# Minibinder design against an IscA-like FeS cluster assembly protein

The target is an IscA-like FeS cluster assembly protein from Oscillatoriales.

Target sequence: MIHLTQSATNEVLRQQSRKNDSNLLFRLGVKSGGCCDWVYTFSLEPSATANDGVYQCGSIKIVIDSHSAPYLEGLTLDYSEDLMGGGFRFDNPNAAKTCSCGHSFVRKS

Starting minibinder sequence: SREFWRNYRAFERAYREFERLVRRVPRGEVRRRLERQVRMKEEAMRILRANPNGDMMRSYLEFLERQLPALRELLRRLAQ

Modelled complex:
């Protein structure tokens, strides 16, 4: 299950509002790359595909493809505009190590 | 202009956070934490630029780019 803090929810809503489409889906995923094995990805998209899981988190619909799902199980996504540690924050129970930037990780063995 | 005022307010918030930190933490440690934040944001920006993923990722990159000048200014002031 993916959890969004109120601050992360507000940021997603803000981005949907900027595109004038409150029905946009919030895609979360992983791809290989970065300073570690996996990089988090996020985007707003109009629709899901057959291989996507679709989850309602408050007012946000989240889509996660089947490849990414096991890497993100139990993730809490937070957001802050604070200078010290601001931006998107990924609290991922599936990460053995997170790069200093916080946007890439090594999966638990 | 508008960008100037946006950056000015972001710097004011950063300066307050910096002042709170300086009261609790030795100056050398404050420098190290600020340097770490610079490195973290630079690495995040590098990763995001190498893996473009639409408007939301670009918007987030712009947010990180706005924070970096404030961090560098705090480092400059700490060195004085």
């Amino acid at each position: 299950m993916i959890h969004l803090t109120q601050s992360a929810t507000n940021e997603v809503l803000r981005q949907q509002s900027r595109k004038n489409d409150s029905n946009l889906l919030f895609r979360l995923g992983v791809k290989s790359g970065g300073c570690c094995d996996w990089v988090y990805t996020f985007s707003l998209e109009p629709s899901a595909t057959a291989n996507d899981g679709v989850y309602q988190c408050g007012s946000i619909k989240i889509v996660i493809d089947s490849h990414s799902a096991p890497y993100l199980e139990g993730l809490t996504l937070d957001y802050s505009e604070d200078l010290m540690g601001g931006g998107f924050r990924f609290d991922n129970p599936n990460a053995a190590k997170t790069c200093s930037c916080g946007h890439s990780f090594v999966r638990k063995s | 202009s508008r960008e100037f005022w946006r950056n000015y307010r972001a710097f004011e918030r950063a300066y307050r956070e910096f002042e709170r930190l300086v009261r609790r933490v030795p100056r050398g440690e404050v420098r190290r934490r600020l340097e770490r934040q610079v490195r973290m944001k630079e690495e995040a920006m590098r990763i995001l630029r190498a893996n473009p993923n639409g408007d939301m990722m670009r918007s987030y990159l712009e947010f990180l780019e706005r924070q970096l000048p404030a961090l560098r200014e705090l480092l400059r002031r700490l060195a004085q």

All structures and outcomes here are computed predictions, and none has been checked by experiment.

## Helix 3 and the loop leading into it

The first step, S59Q on binder helix 3, comes out level with the starting design in the prediction. Serine hydrogen-bonds to target Q15 and R18, whereas the longer glutamine only rests against R18. Those hydrogen bonds appear to be replaceable. The starting design remains the incumbent, the design on which the next mutation is made.

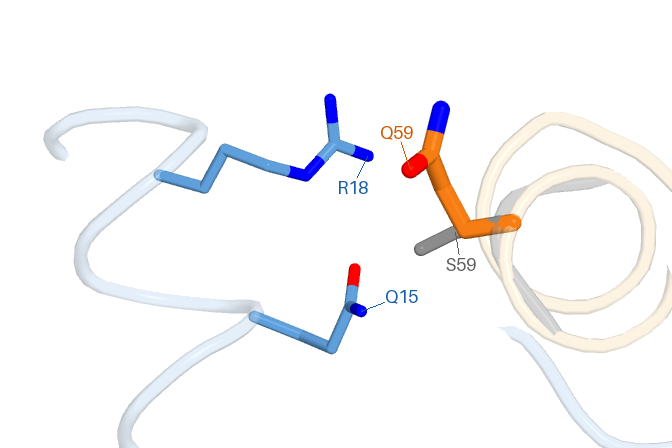
S59Q beside target Q15 and R18, with the old side chain in gray, the new one in orange and target residues in blue. Each close-up shows one of several predicted models, with close polar atoms joined by dashes; the description keeps to bonds found in a majority of the models.

F63N, one turn further along, is computed to be unfavorable. The phenylalanine ring lies against target E81, while asparagine finds no lasting partner. Contacts shift elsewhere too, with binder L34 and Q37 no longer packing against target M84. A small polar side chain probably cannot cover the surface that the ring does, and F63 stays.

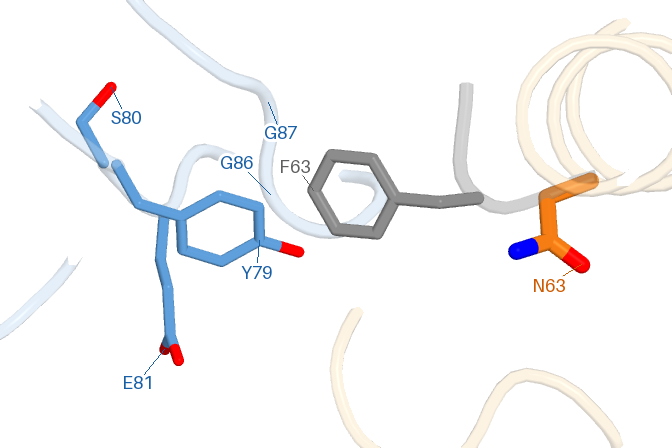
F63N with target Y79, S80, E81, G86 and G87.

L74V, late in helix 3, comes out behind in the prediction and is dropped. Leucine only grazes target L83, and the shorter valine loses that touch; binder I47 also leaves target G34. These small changes explain little, though valine's poorer fit to a helix may contribute.

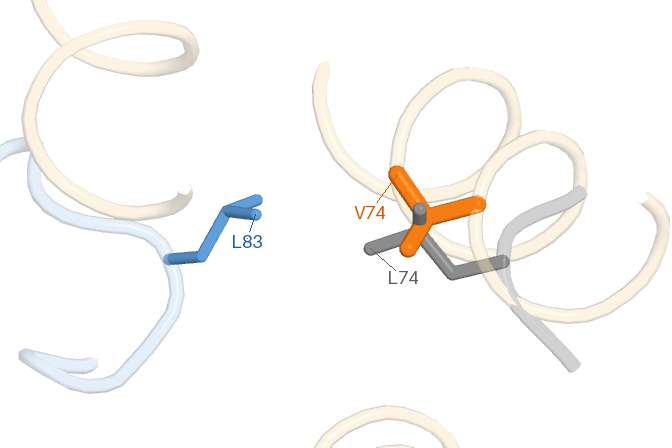
L74V near target L83.

The combination of N53S in the loop with M56R and A70R on helix 3 is computed to be strongly unfavorable. The variant cannot be placed reliably on the target and is discarded. In the incumbent, N53 and A70 merely brush target T41 and L83, respectively, but M56 sits among target Q15, F26, F42, S43, L44 and F88. A charge in this largely hydrophobic pocket is the likeliest cause, although the step does not separate the three mutations.

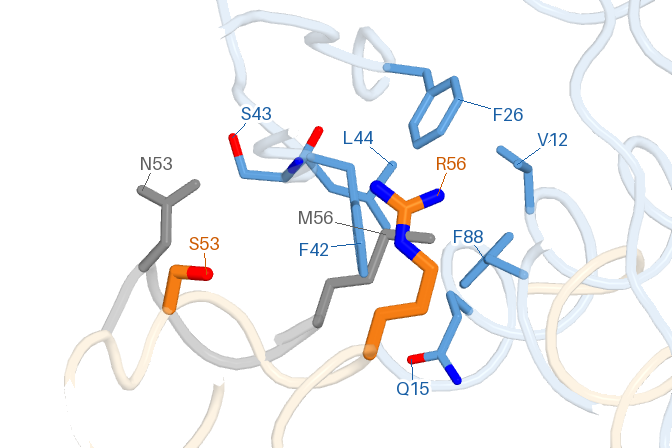
M56R and N53S laid onto the earlier design's pose, with target Q15, F26, F42, L44 and F88.

With L71F on helix 3, the design falls behind in the prediction, so leucine is retained. Both side chains lean on target L83, but binder S59 loses its hydrogen bond to target Q15, and binder F63 comes away from target E81. The bulkier ring may nudge the helix out of its seat.

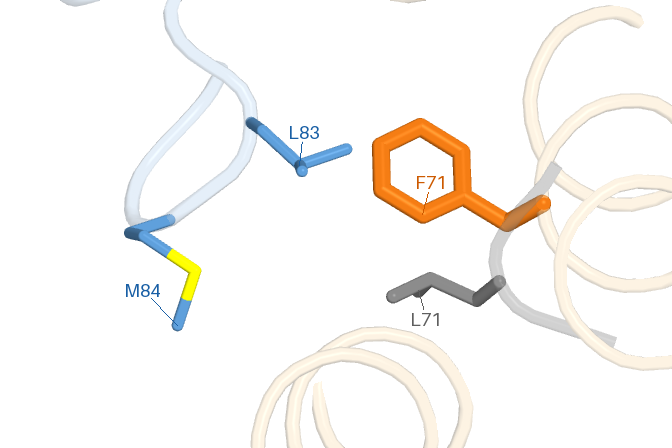
L71F beside target L83 and M84.

F63R is computed to be unfavorable and is not kept. Arginine could in principle pair with target E81, against which the phenylalanine rests, yet the prediction settles on no reliable arrangement of the complex. Together with the asparagine result, this suggests that the site prefers a flat nonpolar surface despite the nearby acid.

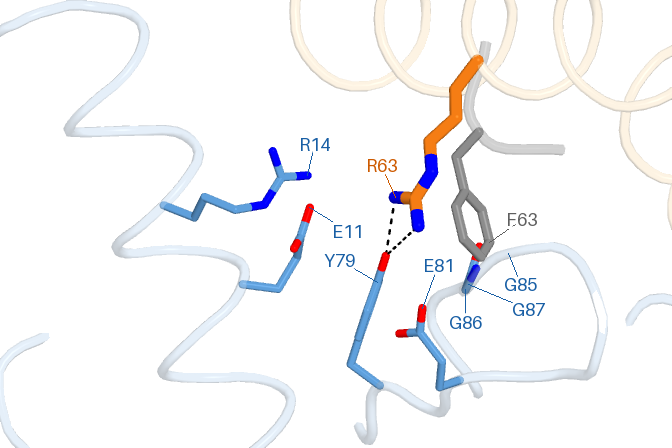
F63R among target E11, R14, Y79, E81 and G85 to G87.

G54S, in the loop just before helix 3, comes out ahead in the prediction. Glycine has no stable contact with the target, while serine hydrogen-bonds to the backbone of target F42 and sits against target S43. This plausibly secures the loop beside the pocket holding binder M56, outweighing the lost contacts of binder I47 with target G34 and binder S59 with target Q15. The variant becomes the incumbent.

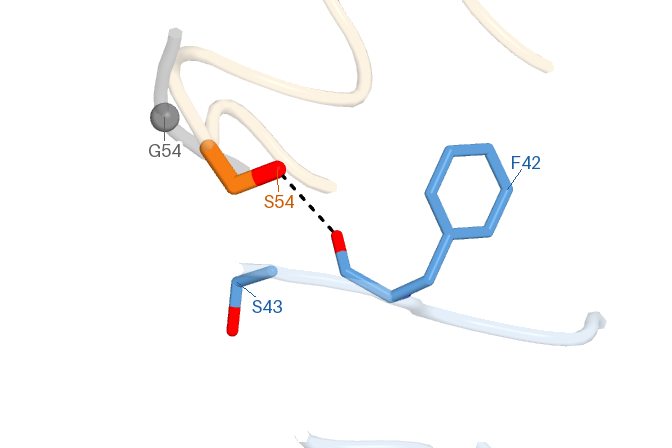
G54S with target F42 and S43.

## Contacts around target L83, M84 and C101

Made together, V25F in a loop, M40I on helix 2 and A70I on helix 3 are computed to be favorable. Binder position 40 shifts its packing from target S100 to C101, I70 just reaches target L83, and position 25 stays out of contact. Binder Q37 and S59 gain hydrogen bonds to the target's G85 backbone and Q15, respectively, while some packing against target M84 and H103 is lost. A better nonpolar fit is plausible, but no single mutation can take the credit. All three are carried forward.

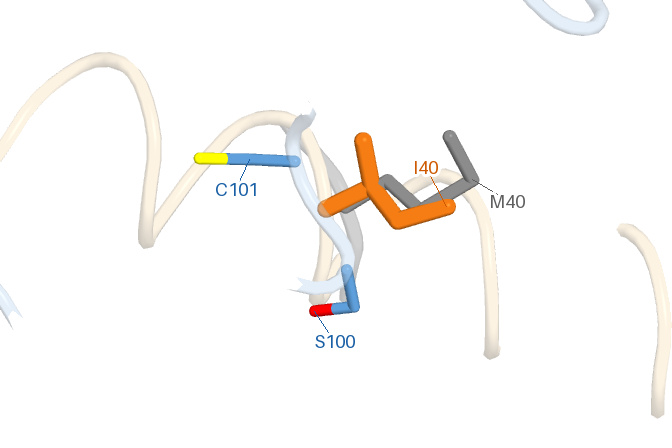
M40I beside target S100 and C101.

R33M on helix 2 makes no clear difference in the prediction, and R33 stays. Arginine and methionine both only skim target M84, and although binder L34 regains its packing there, position 33 seems too peripheral to matter much.

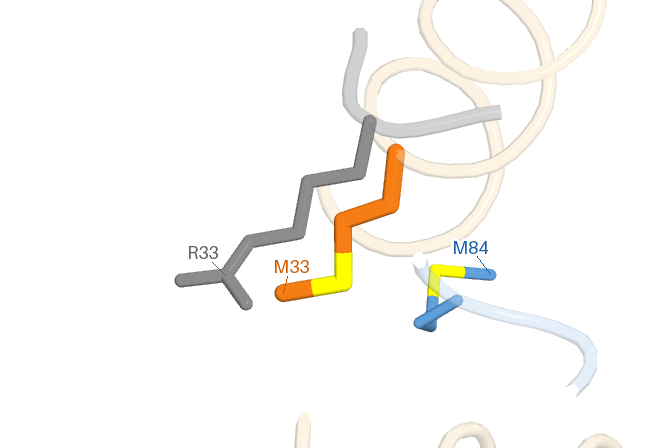
R33M near target M84.

I70M is computed to be neutral, leaving the incumbent unchanged. Methionine touches target L83 as lightly as isoleucine does, and a new contact between binder R6 and target R14 brings no evident gain. Either hydrophobic side chain appears to serve at this edge.

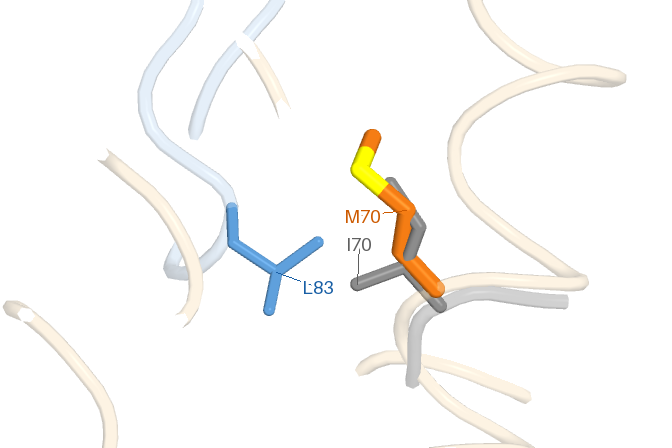
I70M near target L83.

A step with one mutation on each helix, E17R, Q37A and L71I, comes out behind in the prediction and is set aside. Binder E17 lies near the like charge of target D82, but it also packs against target L83 and M84 and hydrogen-bonds to their backbone. Arginine, which cannot accept such bonds, keeps only glancing contact with D82 and M84. Binder A37 still meets M84 but gives up the bond to the target G85 backbone, and I71 stays on L83. Lost backbone bonding is a reasonable explanation, though the mutations are not tested apart.

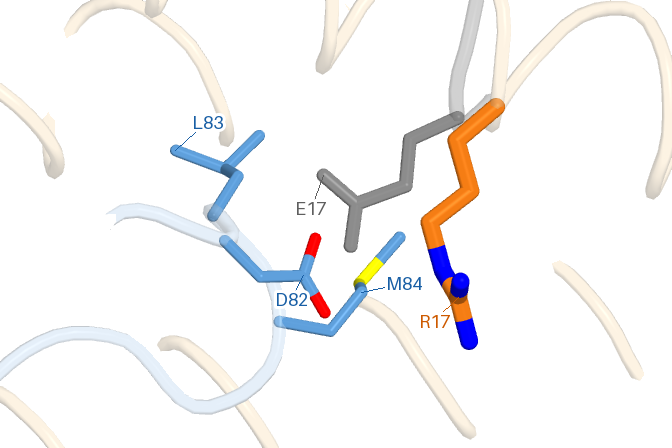
E17R with target D82, L83 and M84.

E17Q, F63I and L74Y together land far behind in the prediction, and none is kept. Binder Q17 removes the repulsion with target D82 and still bonds to the target backbone at L83, but no longer at M84. Binder I63 only brushes target R14, Y79 and E81, and Y74 has no lasting contact. Binder Q37 also trades its backbone bond from target G85 to M84, and binder M56 loses touch with target L44. The large drop may reflect several weakened sites at once.

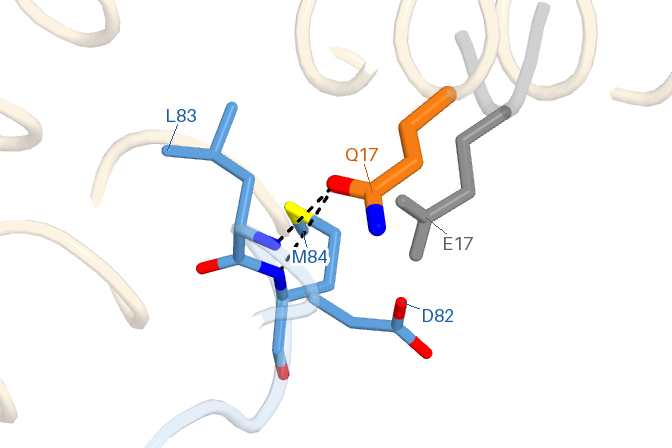
E17Q with target D82, L83 and M84.

R13L on helix 1, combined with L34V and I40T on helix 2, is computed to be unfavorable, so the incumbent stands. Leucine gives up the salt bridge from binder R13 to target E81 and makes nothing in its place. Binder V34 closes in on target M84, and T40 still meets target C101, with a more polar surface. The missing salt bridge is the most visible cost, but its share is uncertain.

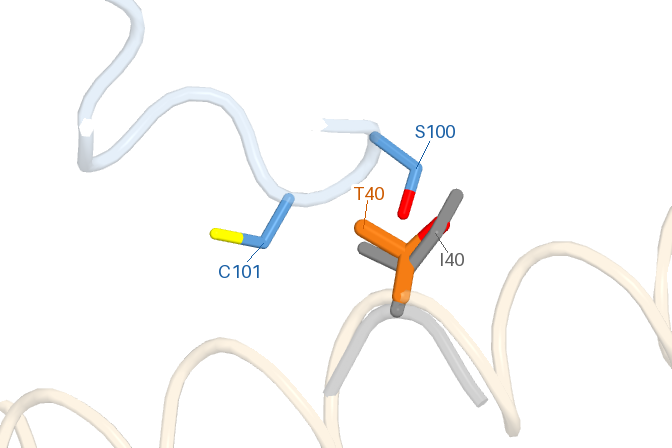
I40T beside target S100 and C101.

## The target's aromatic patch and the surroundings of E81

M56D is computed to be strongly unfavorable and is discarded. Methionine fills the pocket lined by target F26, F42, L44 and F88, whereas the aspartate variant has no dependable placement on the target. A short carboxylate would both underfill the pocket and be costly to strip of water. With the earlier variant containing M56R, this suggests that neither charge suits the site.

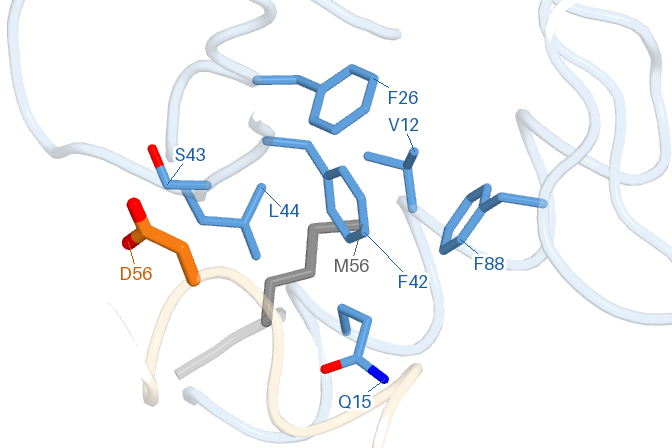
M56D laid onto the earlier design's pose, with target Q15, F26, F42, L44 and F88.

P69A, within helix 3, comes out ahead in the prediction and joins the incumbent. Neither residue holds a contact with the target, so the effect is presumably indirect: proline interrupts helical hydrogen bonding, and alanine may let the helix sit more regularly. Binder L48 now meets target H103 and binder F63 reaches target G87, while binder K41, D55 and M57 give up contacts with target L83, K19 and T41, respectively.

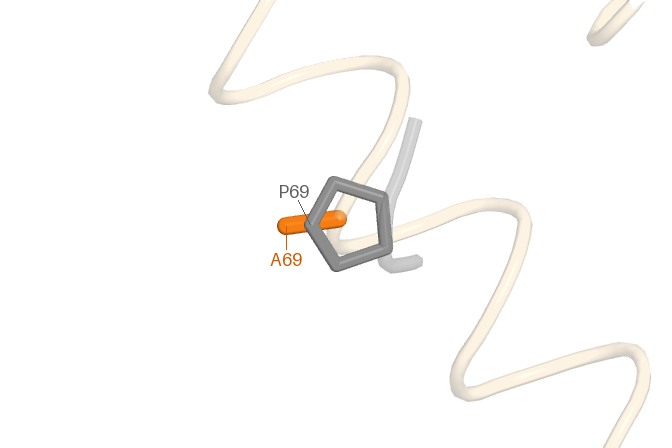
P69A, with no target residue close enough to be drawn.

The set of A14W on helix 1, N51Q in the loop and Y60M on helix 3 is computed to be unfavorable and is not adopted. Binder W14 stays on target L83 and adds a bond to the target E81 backbone. Binder position 51 moves from target K31 to V39 and bonds to the target Y40 backbone. Against these gains, M60 lacks the tyrosine's hydrogen bonds to target H103 and the F88 backbone, and binder S54 loses its hold on target F42 and S43. This step alone cannot assign the cause.

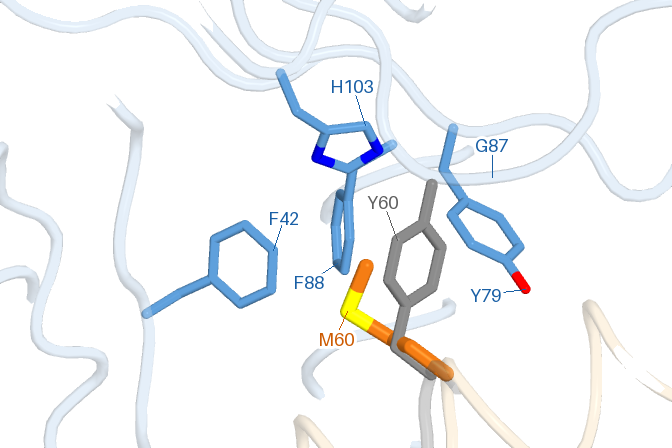
Y60M among target F42, Y79, G87, F88 and H103.

A10E on helix 1 leaves the prediction about where it was, and A10 is retained. Alanine has no stable target contact, while glutamate brings a negative charge near target E81, and binder Q67 loses its bond to that residue's backbone. The site may be exposed enough for water to soften the repulsion.

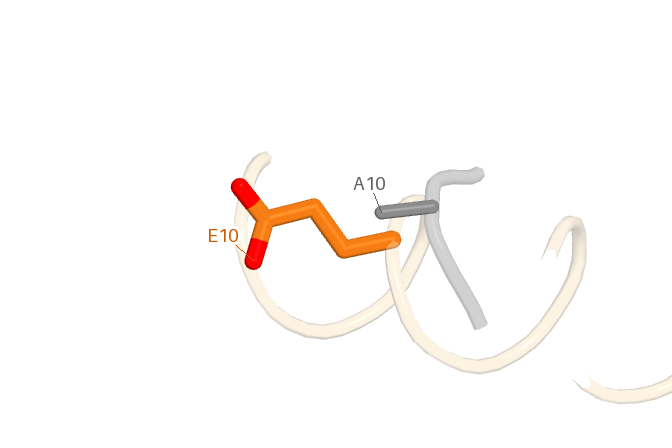
A10E, with no target residue near enough to appear.

Y60M alone comes out behind in the prediction, so tyrosine stays. Methionine preserves the packing against target F42, G87 and F88, but loses the hydrogen bond to the F88 backbone and all contact with target H103. Binder L48 leaves H103 as well, and a new salt bridge from binder E3 to target R14 does not make up the difference. The site seems to need the tyrosine's hydroxyl-bearing ring, beyond hydrophobic bulk.

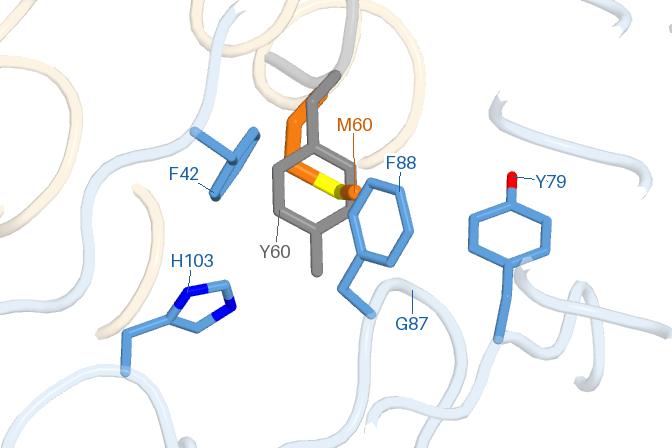
Y60M with target F42, Y79, G87, F88 and H103.

Combining Q37A, Y60M and L71I is computed to be unfavorable, and the incumbent holds. All three new side chains still pack: A37 against target M84, M60 against target F42, G87 and F88, and I71 against target L83. Gone are the hydrogen bonds to target H103 and to the backbone of G85 and F88, along with binder E17's bond to the target M84 backbone. Since Y60M is unfavorable by itself, the roles of the other two mutations remain open.

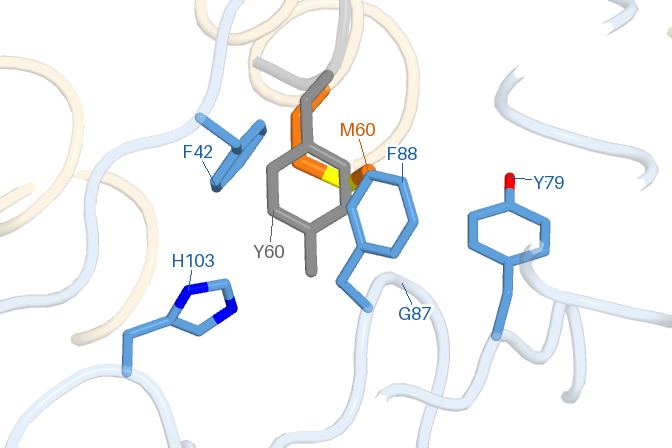
Y60M beside target F42, Y79, G87, F88 and H103.

## The whole interface

The best design carries V25F, M40I, G54S, P69A and A70I. It comes out far ahead of the starting design in the prediction, and its interface is modelled with confidence.

Final minibinder sequence: SREFWRNYRAFERAYREFERLVRRFPRGEVRRRLERQVRIKEEAMRILRANPNSDMMRSYLEFLERQLAILRELLRRLAQ

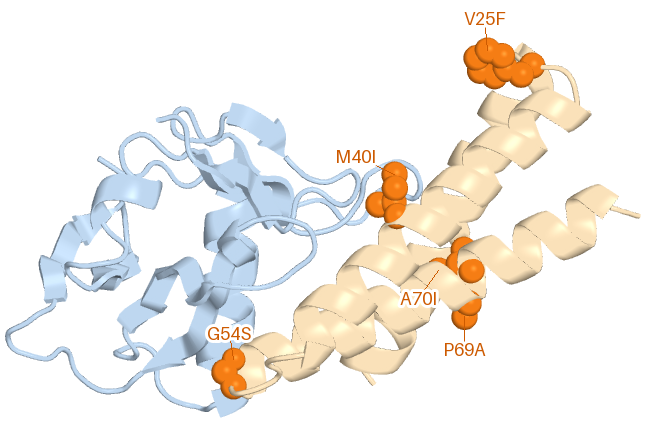
The final complex, with the target in pale blue, the binder in pale orange and side chains that differ from the start as orange spheres.

The predictions favor a binder anchored by helix 3. Position 56 calls for a hydrophobic side chain such as methionine in the pocket formed by target F26, F42, L44 and F88. Position 60 does best with tyrosine, which packs while bonding to target H103 and the F88 backbone, and position 63 with phenylalanine, lying over target E81, G86 and G87. Serine at binder position 54 adds a bond to the target F42 backbone, and alanine is preferred to proline at 69, even without touching the target.

Around target L83 and M84, the favored design offers nonpolar side chains at 14, 21, 70 and 71, with leucine preferred at 71 and at nearby 74. It also keeps E17 and Q37 bonded to the target backbone, R13 paired with target E81, and I40 against target C101, although the evidence for these four comes only from combined mutations.

The predictions argue most strongly against charge at binder position 56. They also disfavor polar replacements at 63, a bulky ring at 71, and swaps at 60 that keep hydrophobic packing but give up the hydrogen bonds.